# Editing a nanobody against a putative acetyltransferase

The target was a putative acetyltransferase from Bacillota.

Target sequence: MINLKEGNNKFYLGDNENDIKAEVTYINSSNNTLILNHTFVSKELRGQKIGAQLVKRVVDYARENNKKIIPQCWFADDEFKAHKEYEDVLAK

Starting nanobody: QLQLVESGGGLVQAGGSLRLSCTASGSATPMGWFRQGPGKEREFVAVIVFPRGRTYYVDSVKGRFTISRDNAKNTLYLQMNSLKSEDTAVYYCAASDESYDYMDYWGKGTRVTVSS

In silico complex, binder last:
Amino acid sequence: MINLKEGNNKFYLGDNENDIKAEVTYINSSNNTLILNHTFVSKELRGQKIGAQLVKRVVDYARENNKKIIPQCWFADDEFKAHKEYEDVLAK
Amino acid sequence: QLQLVESGGGLVQAGGSLRLSCTASGSATPMGWFRQGPGKEREFVAVIVFPRGRTYYVDSVKGRFTISRDNAKNTLYLQMNSLKSEDTAVYYCAASDESYDYMDYWGKGTRVTVSS
Repeated sequence: MINLKEGNNKFYLGDNENDIKAEVTYINSSNNTLILNHTFVSKELRGQKIGAQLVKRVVDYARENNKKIIPQCWFADDEFKAHKEYEDVLAK
Repeated sequence: QLQLVESGGGLVQAGGSLRLSCTASGSATPMGWFRQGPGKEREFVAVIVFPRGRTYYVDSVKGRFTISRDNAKNTLYLQMNSLKSEDTAVYYCAASDESYDYMDYWGKGTRVTVSS
């Protein structure tokens, strides 16, 4: 389990926001929706399933805050399609 | 630095087929194809996302184009069938270091011309 830091409309792994090794970002929408628009995992973290953990963190955040997610980026879309348990926060 | 080299472009008649190849100097995800037609902006064509290999296409090529990758050869393919004149463009291979909403690396492009 990795310990993700919370930033401004993001969750990330790295020393600080100027030294990000992996991140997921979102945009708040006026209809109680998060647009998950960016996922990045540096080469040194390849193969460790960090991207999946980043997407899950946004799912947990949405659950905690009664939000829905539009998985705009390709990785997030692929994760939502592979994980039926995320349907509770999938925007229609 | 990841290097991408496209090949397989050429002149083909409408209704024909063409297969583009892109040899990469290493592995990357995602990998995809973009194109730029005459007087147009570069547009997304297709992308493949690992490890599951899920593919995404622009609507105008669905059912006609197929993206695939030979992981052993680090080679990306775009099989283009039922070609139309509007498919005329320079096709670019693109790849990222696990950034899934933009591409970090681009090839020089290979020209595809579809004649009527």

Every structure and every effect on binding described here came from a computer prediction, and none was measured.

## The binder loops facing target Arg46 and His38

The first mutant was Thr29Leu/Tyr102Asp. Binder Thr29 had no consistent partner, while Tyr102 rested against target His38. With these edits, the modelled complex seemed far more tightly bound, and the mutant became the incumbent.

Leu29 lay against target Arg46, and Asp102 only grazed target His38. Binder Ser27 gained a hydrogen bond to Arg46, Asp97 lost its salt bridge to it, Glu98 shifted its packing to target Phe40, and Val49 reached target Trp74. Leucine may suit arginine's aliphatic stem, but neither edit was tested alone.

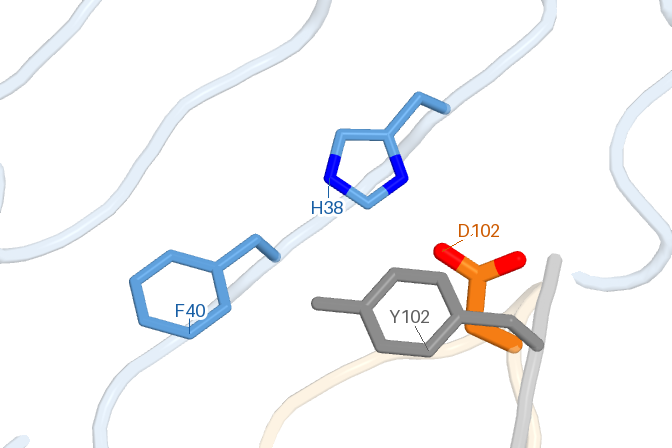
Tyr102Asp near target His38 and Phe40, with the old side chain gray, the new one orange and target residues blue. These views use one predicted model apiece and draw its polar contacts as dashes; the text goes by what most predictions agree on, which may be fewer bonds.

Next came Leu29Val/Asp101Phe. Binder Leu29 touched target Arg46, while Asp101 sat against target His38 and Cys73 and hydrogen-bonded to His38 and the Thr39 backbone. The pair was a large predicted loss for binding and was discarded. Val29 hardly reached Arg46, and Phe101 traded its polar contacts for packing against target Gln72. Either valine's shorter reach or phenylalanine's lack of hydrogen-bonding groups could have been responsible.

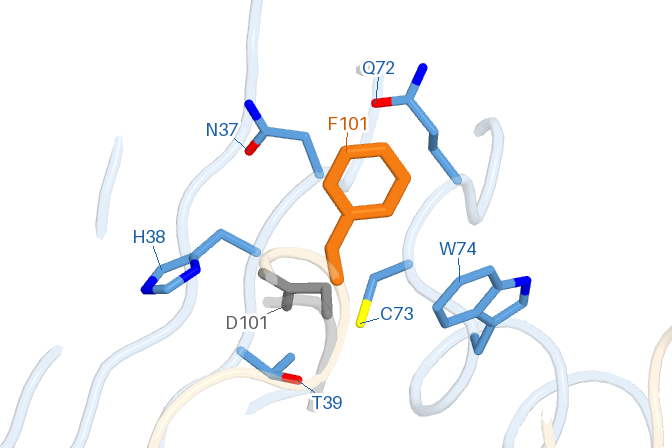
Asp101Phe with target His38, Thr39, Gln72 and Cys73.

Asp102Gln/Met103Leu changed a binder aspartate that skimmed target His38 and a methionine that leaned on target Trp74. By prediction, the nanobody probably bound about as tightly, so the incumbent stayed. Gln102 made fuller contact with His38, and Leu103 still met Trp74. This suggested that another hydrophobic side chain could serve at 103.

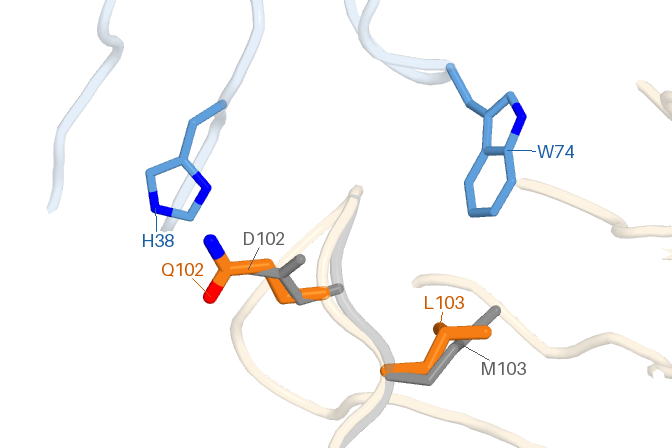
Asp102Gln/Met103Leu beside target His38 and Trp74.

## The target strand from Asn37 to Val41

Tyr100Gln replaced a binder residue that paired backbone to backbone with target Thr39 and pressed against Thr39 and Phe75. The computed outcome was a steep decline, and the edit was dropped. No reliable pose emerged. Glutamine has the same backbone groups, so the ring may have been needed to hold them in place.

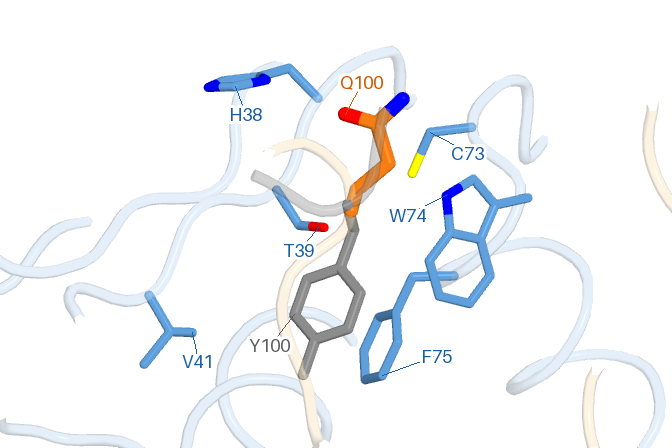
Tyr100Gln among target Thr39, Val41, Cys73 and Phe75.

Asp101Asn neutralized the binder carboxylate at target His38, Thr39 and Cys73. This mutant's predicted engagement with the target likely faded, and it was not kept. Asn101 retained the hydrogen bonds and the Cys73 contact, and also bonded to the backbone of target Asn37. Since the shape hardly changed, the negative charge may have mattered more than added hydrogen bonding.

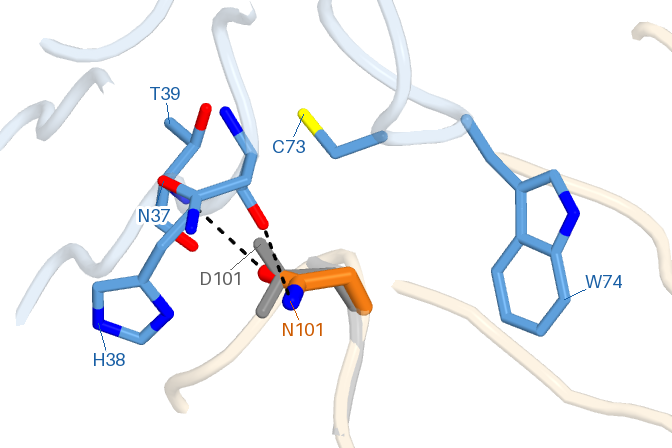
Asp101Asn beside target Asn37, His38, Thr39 and Cys73.

Tyr100Asp exchanged the binder ring at target Thr39 and Phe75 for a short acid. The modelled interface was plausibly far less stable, leaving the incumbent in place. The mutant could not be positioned with confidence, though a charge would be expected to fit poorly against phenylalanine.

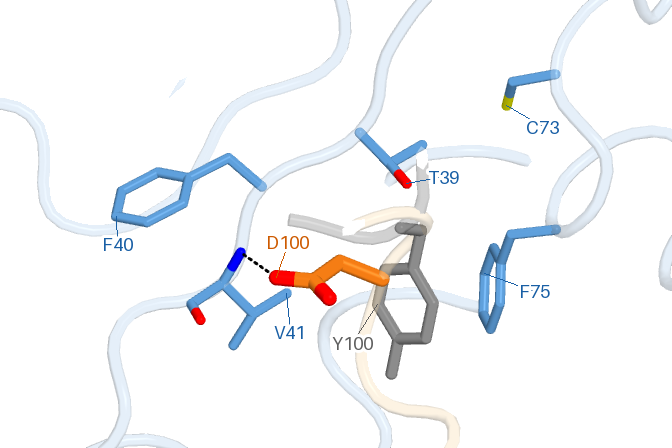
Tyr100Asp with target Thr39, Phe40, Val41 and Phe75.

Glu98Phe altered a binder residue that touched target Phe40, Ser42 and Lys43 and hydrogen-bonded to the Val41 and Lys43 backbones. With this edit, the predicted complex seemed more loosely bound, and glutamate stayed. Phe98 kept the Phe40 contact and the Val41 backbone pairing but lost Ser42 and Lys43. Binder Ser27, Val49 and Tyr56 also lost contacts. A bulky ring apparently suited this partly polar spot less well than an acid.

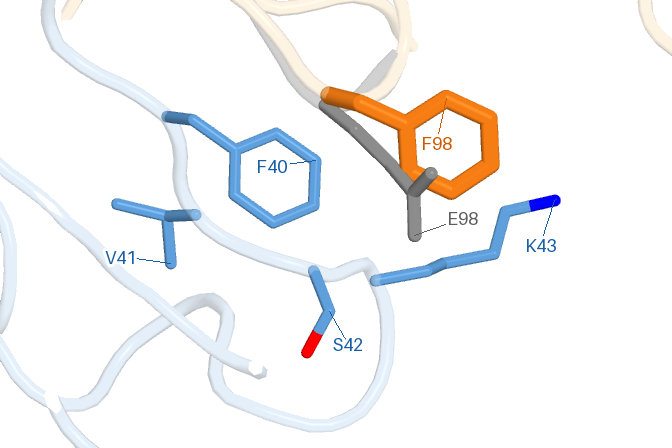
Glu98Phe next to target Phe40, Val41, Ser42 and Lys43.

## Target Arg46 and the helix around Asp78

Leu29Asn put an amide where the binder's leucine met target Arg46. It was a large computed loss for binding and was rejected. There was no trustworthy pose to inspect, but the two side chains are similar in size, which pointed to a need for hydrophobic character.

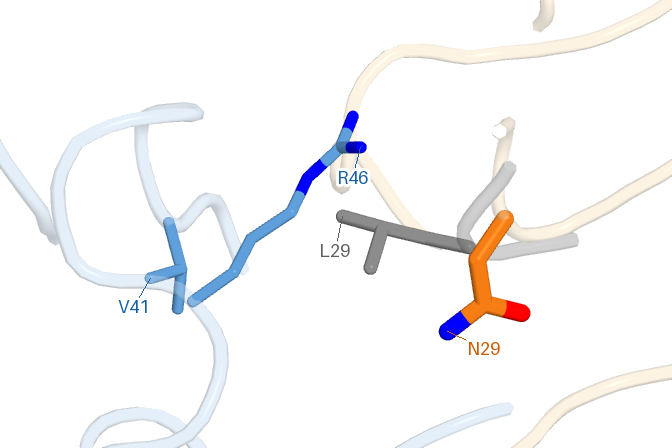
Leu29Asn near target Val41 and Arg46.

In Arg54Met/Glu98Lys, the binder's old arginine had salt-bridged target Asp78 and touched Lys81, while its glutamate had lain along target Phe40 to Lys43. The edits probably left the nanobody binding far less tightly, as modelled, and neither was kept.

The pose shifted. Met54 retained only Lys81, Lys98 merely brushed target Phe75, and binder Ser27 and Leu29 let go of target Arg46. The lost salt bridge and the charge reversal could both have contributed.

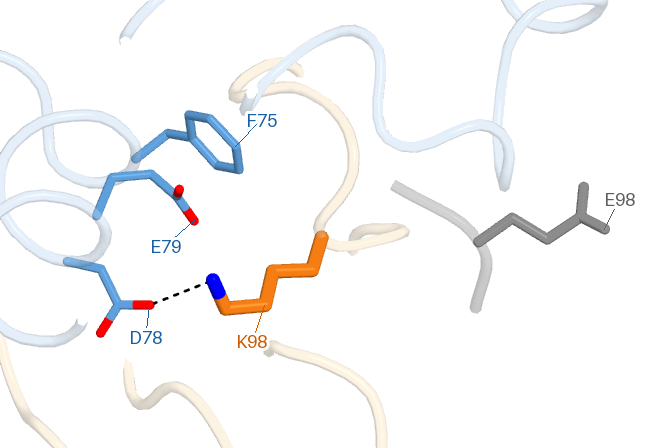
Glu98Lys near target Phe75, Asp78 and Glu79, with the old binder laid onto the new pose.

Arg52Asp/Asp101Glu followed. Binder Arg52 had formed salt bridges with target Asp78 and Glu79 and touched Ala82, and Asp101 had bonded to target His38 and Thr39. The predicted result was a sharp decline, so the incumbent stood. No dependable pose was found. An acid at 52 might repel the acidic helix, though its effect could not be separated from the lengthening at 101.

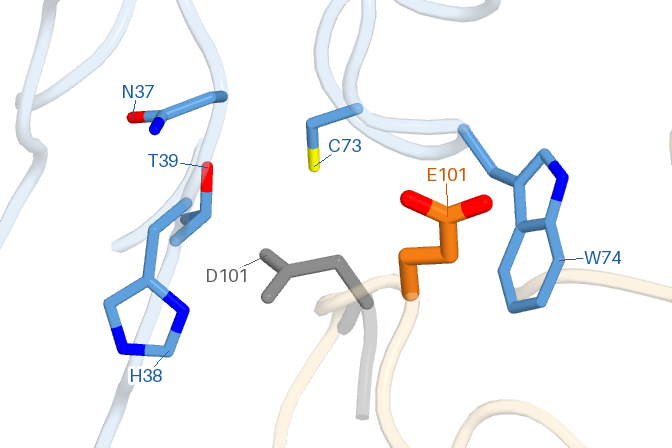
Asp101Glu near target His38, Thr39 and Cys73, with the mutant laid onto the incumbent's pose.

## Between target Thr39 and Phe75

Tyr100Ser substituted a small hydroxyl side chain for the binder ring against target Thr39 and Phe75. The mutant's modelled engagement likely fell a long way, and it was set aside. In a shifted pose, Ser100 touched target Thr39, Phe40 and Val41 without the backbone pairing. Binder Ser27 and Leu29 lost target Arg46, and Val49 lost Phe75. Serine was presumably too small to span strand and helix.

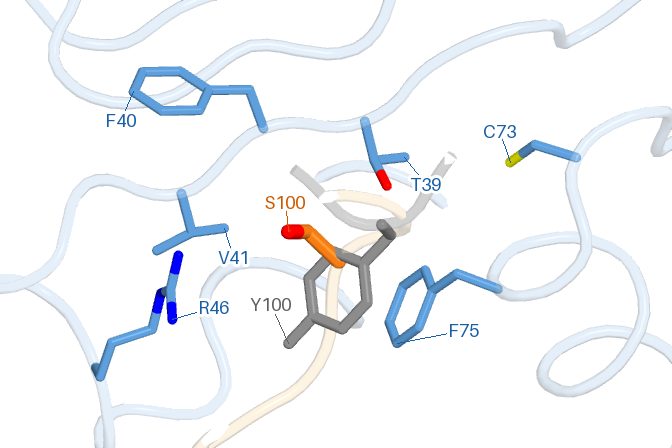
Tyr100Ser among target Thr39, Phe40, Val41 and Phe75.

Arg52His/Tyr100Met changed both the binder's partner for target Asp78 and Glu79 and its ring at target Thr39 and Phe75. The computed interface was plausibly much less stable, and the pair was dropped. The binder moved, with His52 hydrogen-bonding to Asp78 and Met100 lying against target Val41, Arg46 and Gly51. Mostly neutral histidine and flexible methionine may each have been poor substitutes.

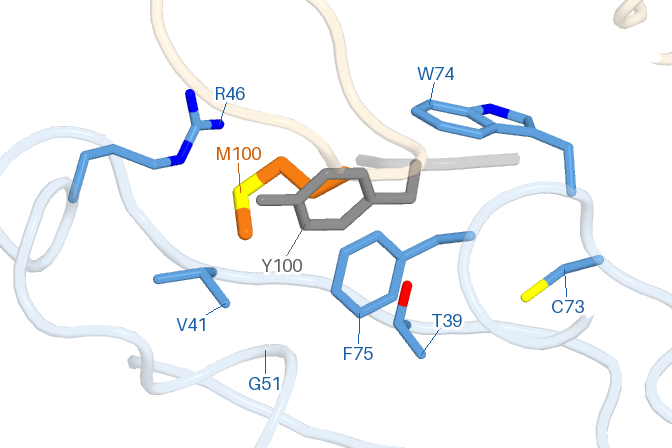
Tyr100Met with target Thr39, Val41, Arg46, Gly51 and Phe75.

Arg52Thr/Tyr100Gln replaced the same salt-bridging arginine and strand-paired tyrosine with neutral polar residues. The predicted complex seemed far more loosely bound, and the incumbent remained. In another displaced pose, binder Thr52 had no lasting contact and Gln100 only skimmed the target. Tyr100Gln had done similar damage alone, so the cost of Arg52Thr was unclear.

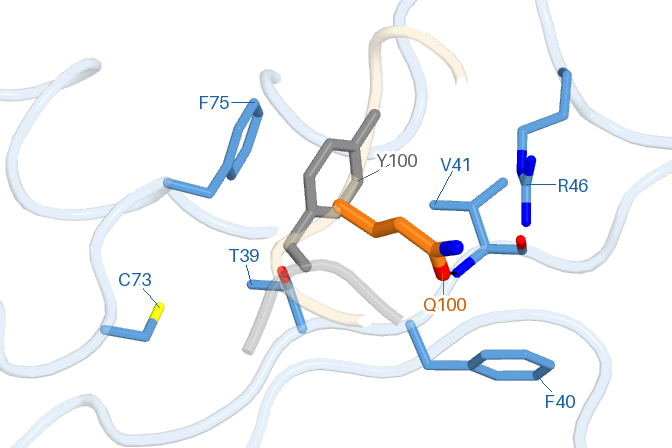
Tyr100Gln near target Thr39, Phe40, Val41, Arg46 and Phe75.

## Binder positions 98 to 101 along the strand

Glu98Asp shortened the binder acid that contacted target Phe40, Ser42 and Lys43 and paired with the Val41 backbone. It was a predicted gain for binding, and this mutant became the incumbent. Asp98 kept Phe40, Ser42 and the backbone pairing while giving up Lys43. The contacts did not explain the gain, although a shorter side chain may lose less freedom on binding.

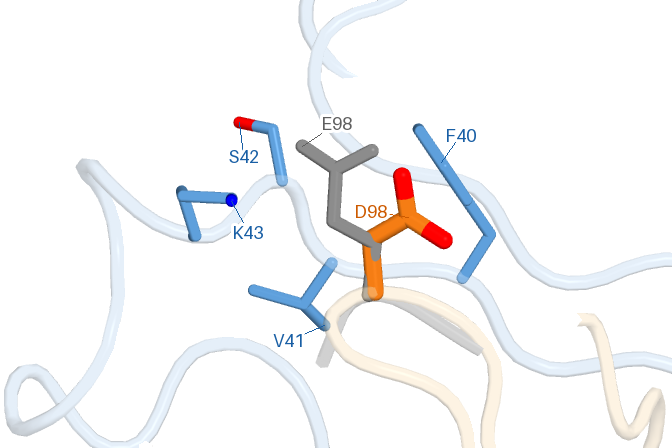
Glu98Asp beside target Phe40, Val41, Ser42 and Lys43.

Tyr100Gln was then made in the new incumbent, whose tyrosine touched target Thr39, Val41 and Phe75. By prediction, it probably left the nanobody binding far less tightly, and tyrosine stayed. Again the pose was uncertain, suggesting that binder Asp98 could not make up for the missing ring.

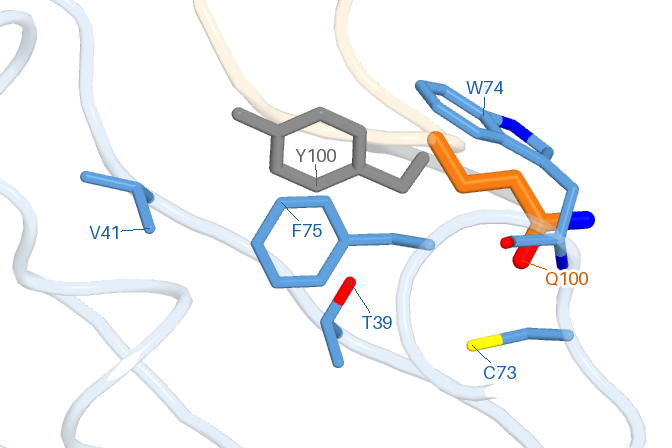
Tyr100Gln with target Thr39, Val41, Trp74 and Phe75.

Asp101Glu, on its own, lengthened the binder acid at target His38, Thr39 and Cys73. The computed outcome was a large decline, and the edit was not kept. Glu101 held only His38. Binder Tyr100 lost its backbone pairing with Thr39, and Ser27 and Leu29 lost target Arg46. The extra methylene likely pushed the loop off its alignment with the strand.

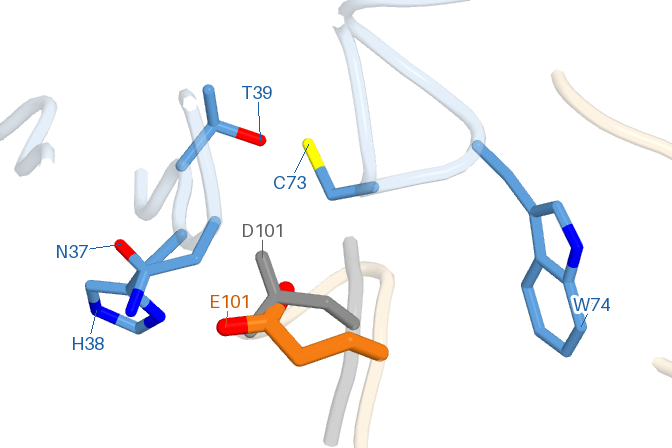
Asp101Glu beside target Asn37, His38, Thr39 and Cys73.

## The whole interface

The best design carried Thr29Leu/Glu98Asp/Tyr102Asp. It was predicted to bind far better than the starting nanobody, with moderate confidence in its interface.

Final sequence: QLQLVESGGGLVQAGGSLRLSCTASGSALPMGWFRQGPGKEREFVAVIVFPRGRTYYVDSVKGRFTISRDNAKNTLYLQMNSLKSEDTAVYYCAASDDSYDDMDYWGKGTRVTVSS

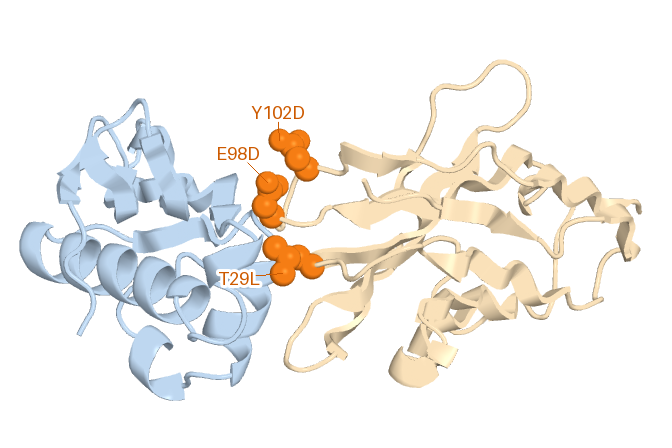
The final complex, with the target pale blue, the binder pale orange and side chains that differ from the start as orange spheres.

The predictions favored a binder loop fitted closely to the target's Asn37 to Val41 strand. That meant a short acid at 98, tyrosine at 100 reaching across to target Phe75, and aspartate at 101, where both charge and length seemed to count. They also favored leucine at binder position 29, against target Arg46. Positions 102 and 103 looked more tolerant.

On the helix, binder Phe44, Val47, Val49, Tyr56 and Met103 surrounded target Trp74 with hydrophobic and aromatic surface, though only Met103 was varied. Binder Arg52 and Arg54 complemented the target's Asp78 and Glu79 patch and looked worth keeping, but neither was edited alone.

The predictions argued against replacing the ring at 100 with a small or polar side chain, lengthening or neutralizing Asp101, and placing an aromatic ring at 98 or an amide at 29.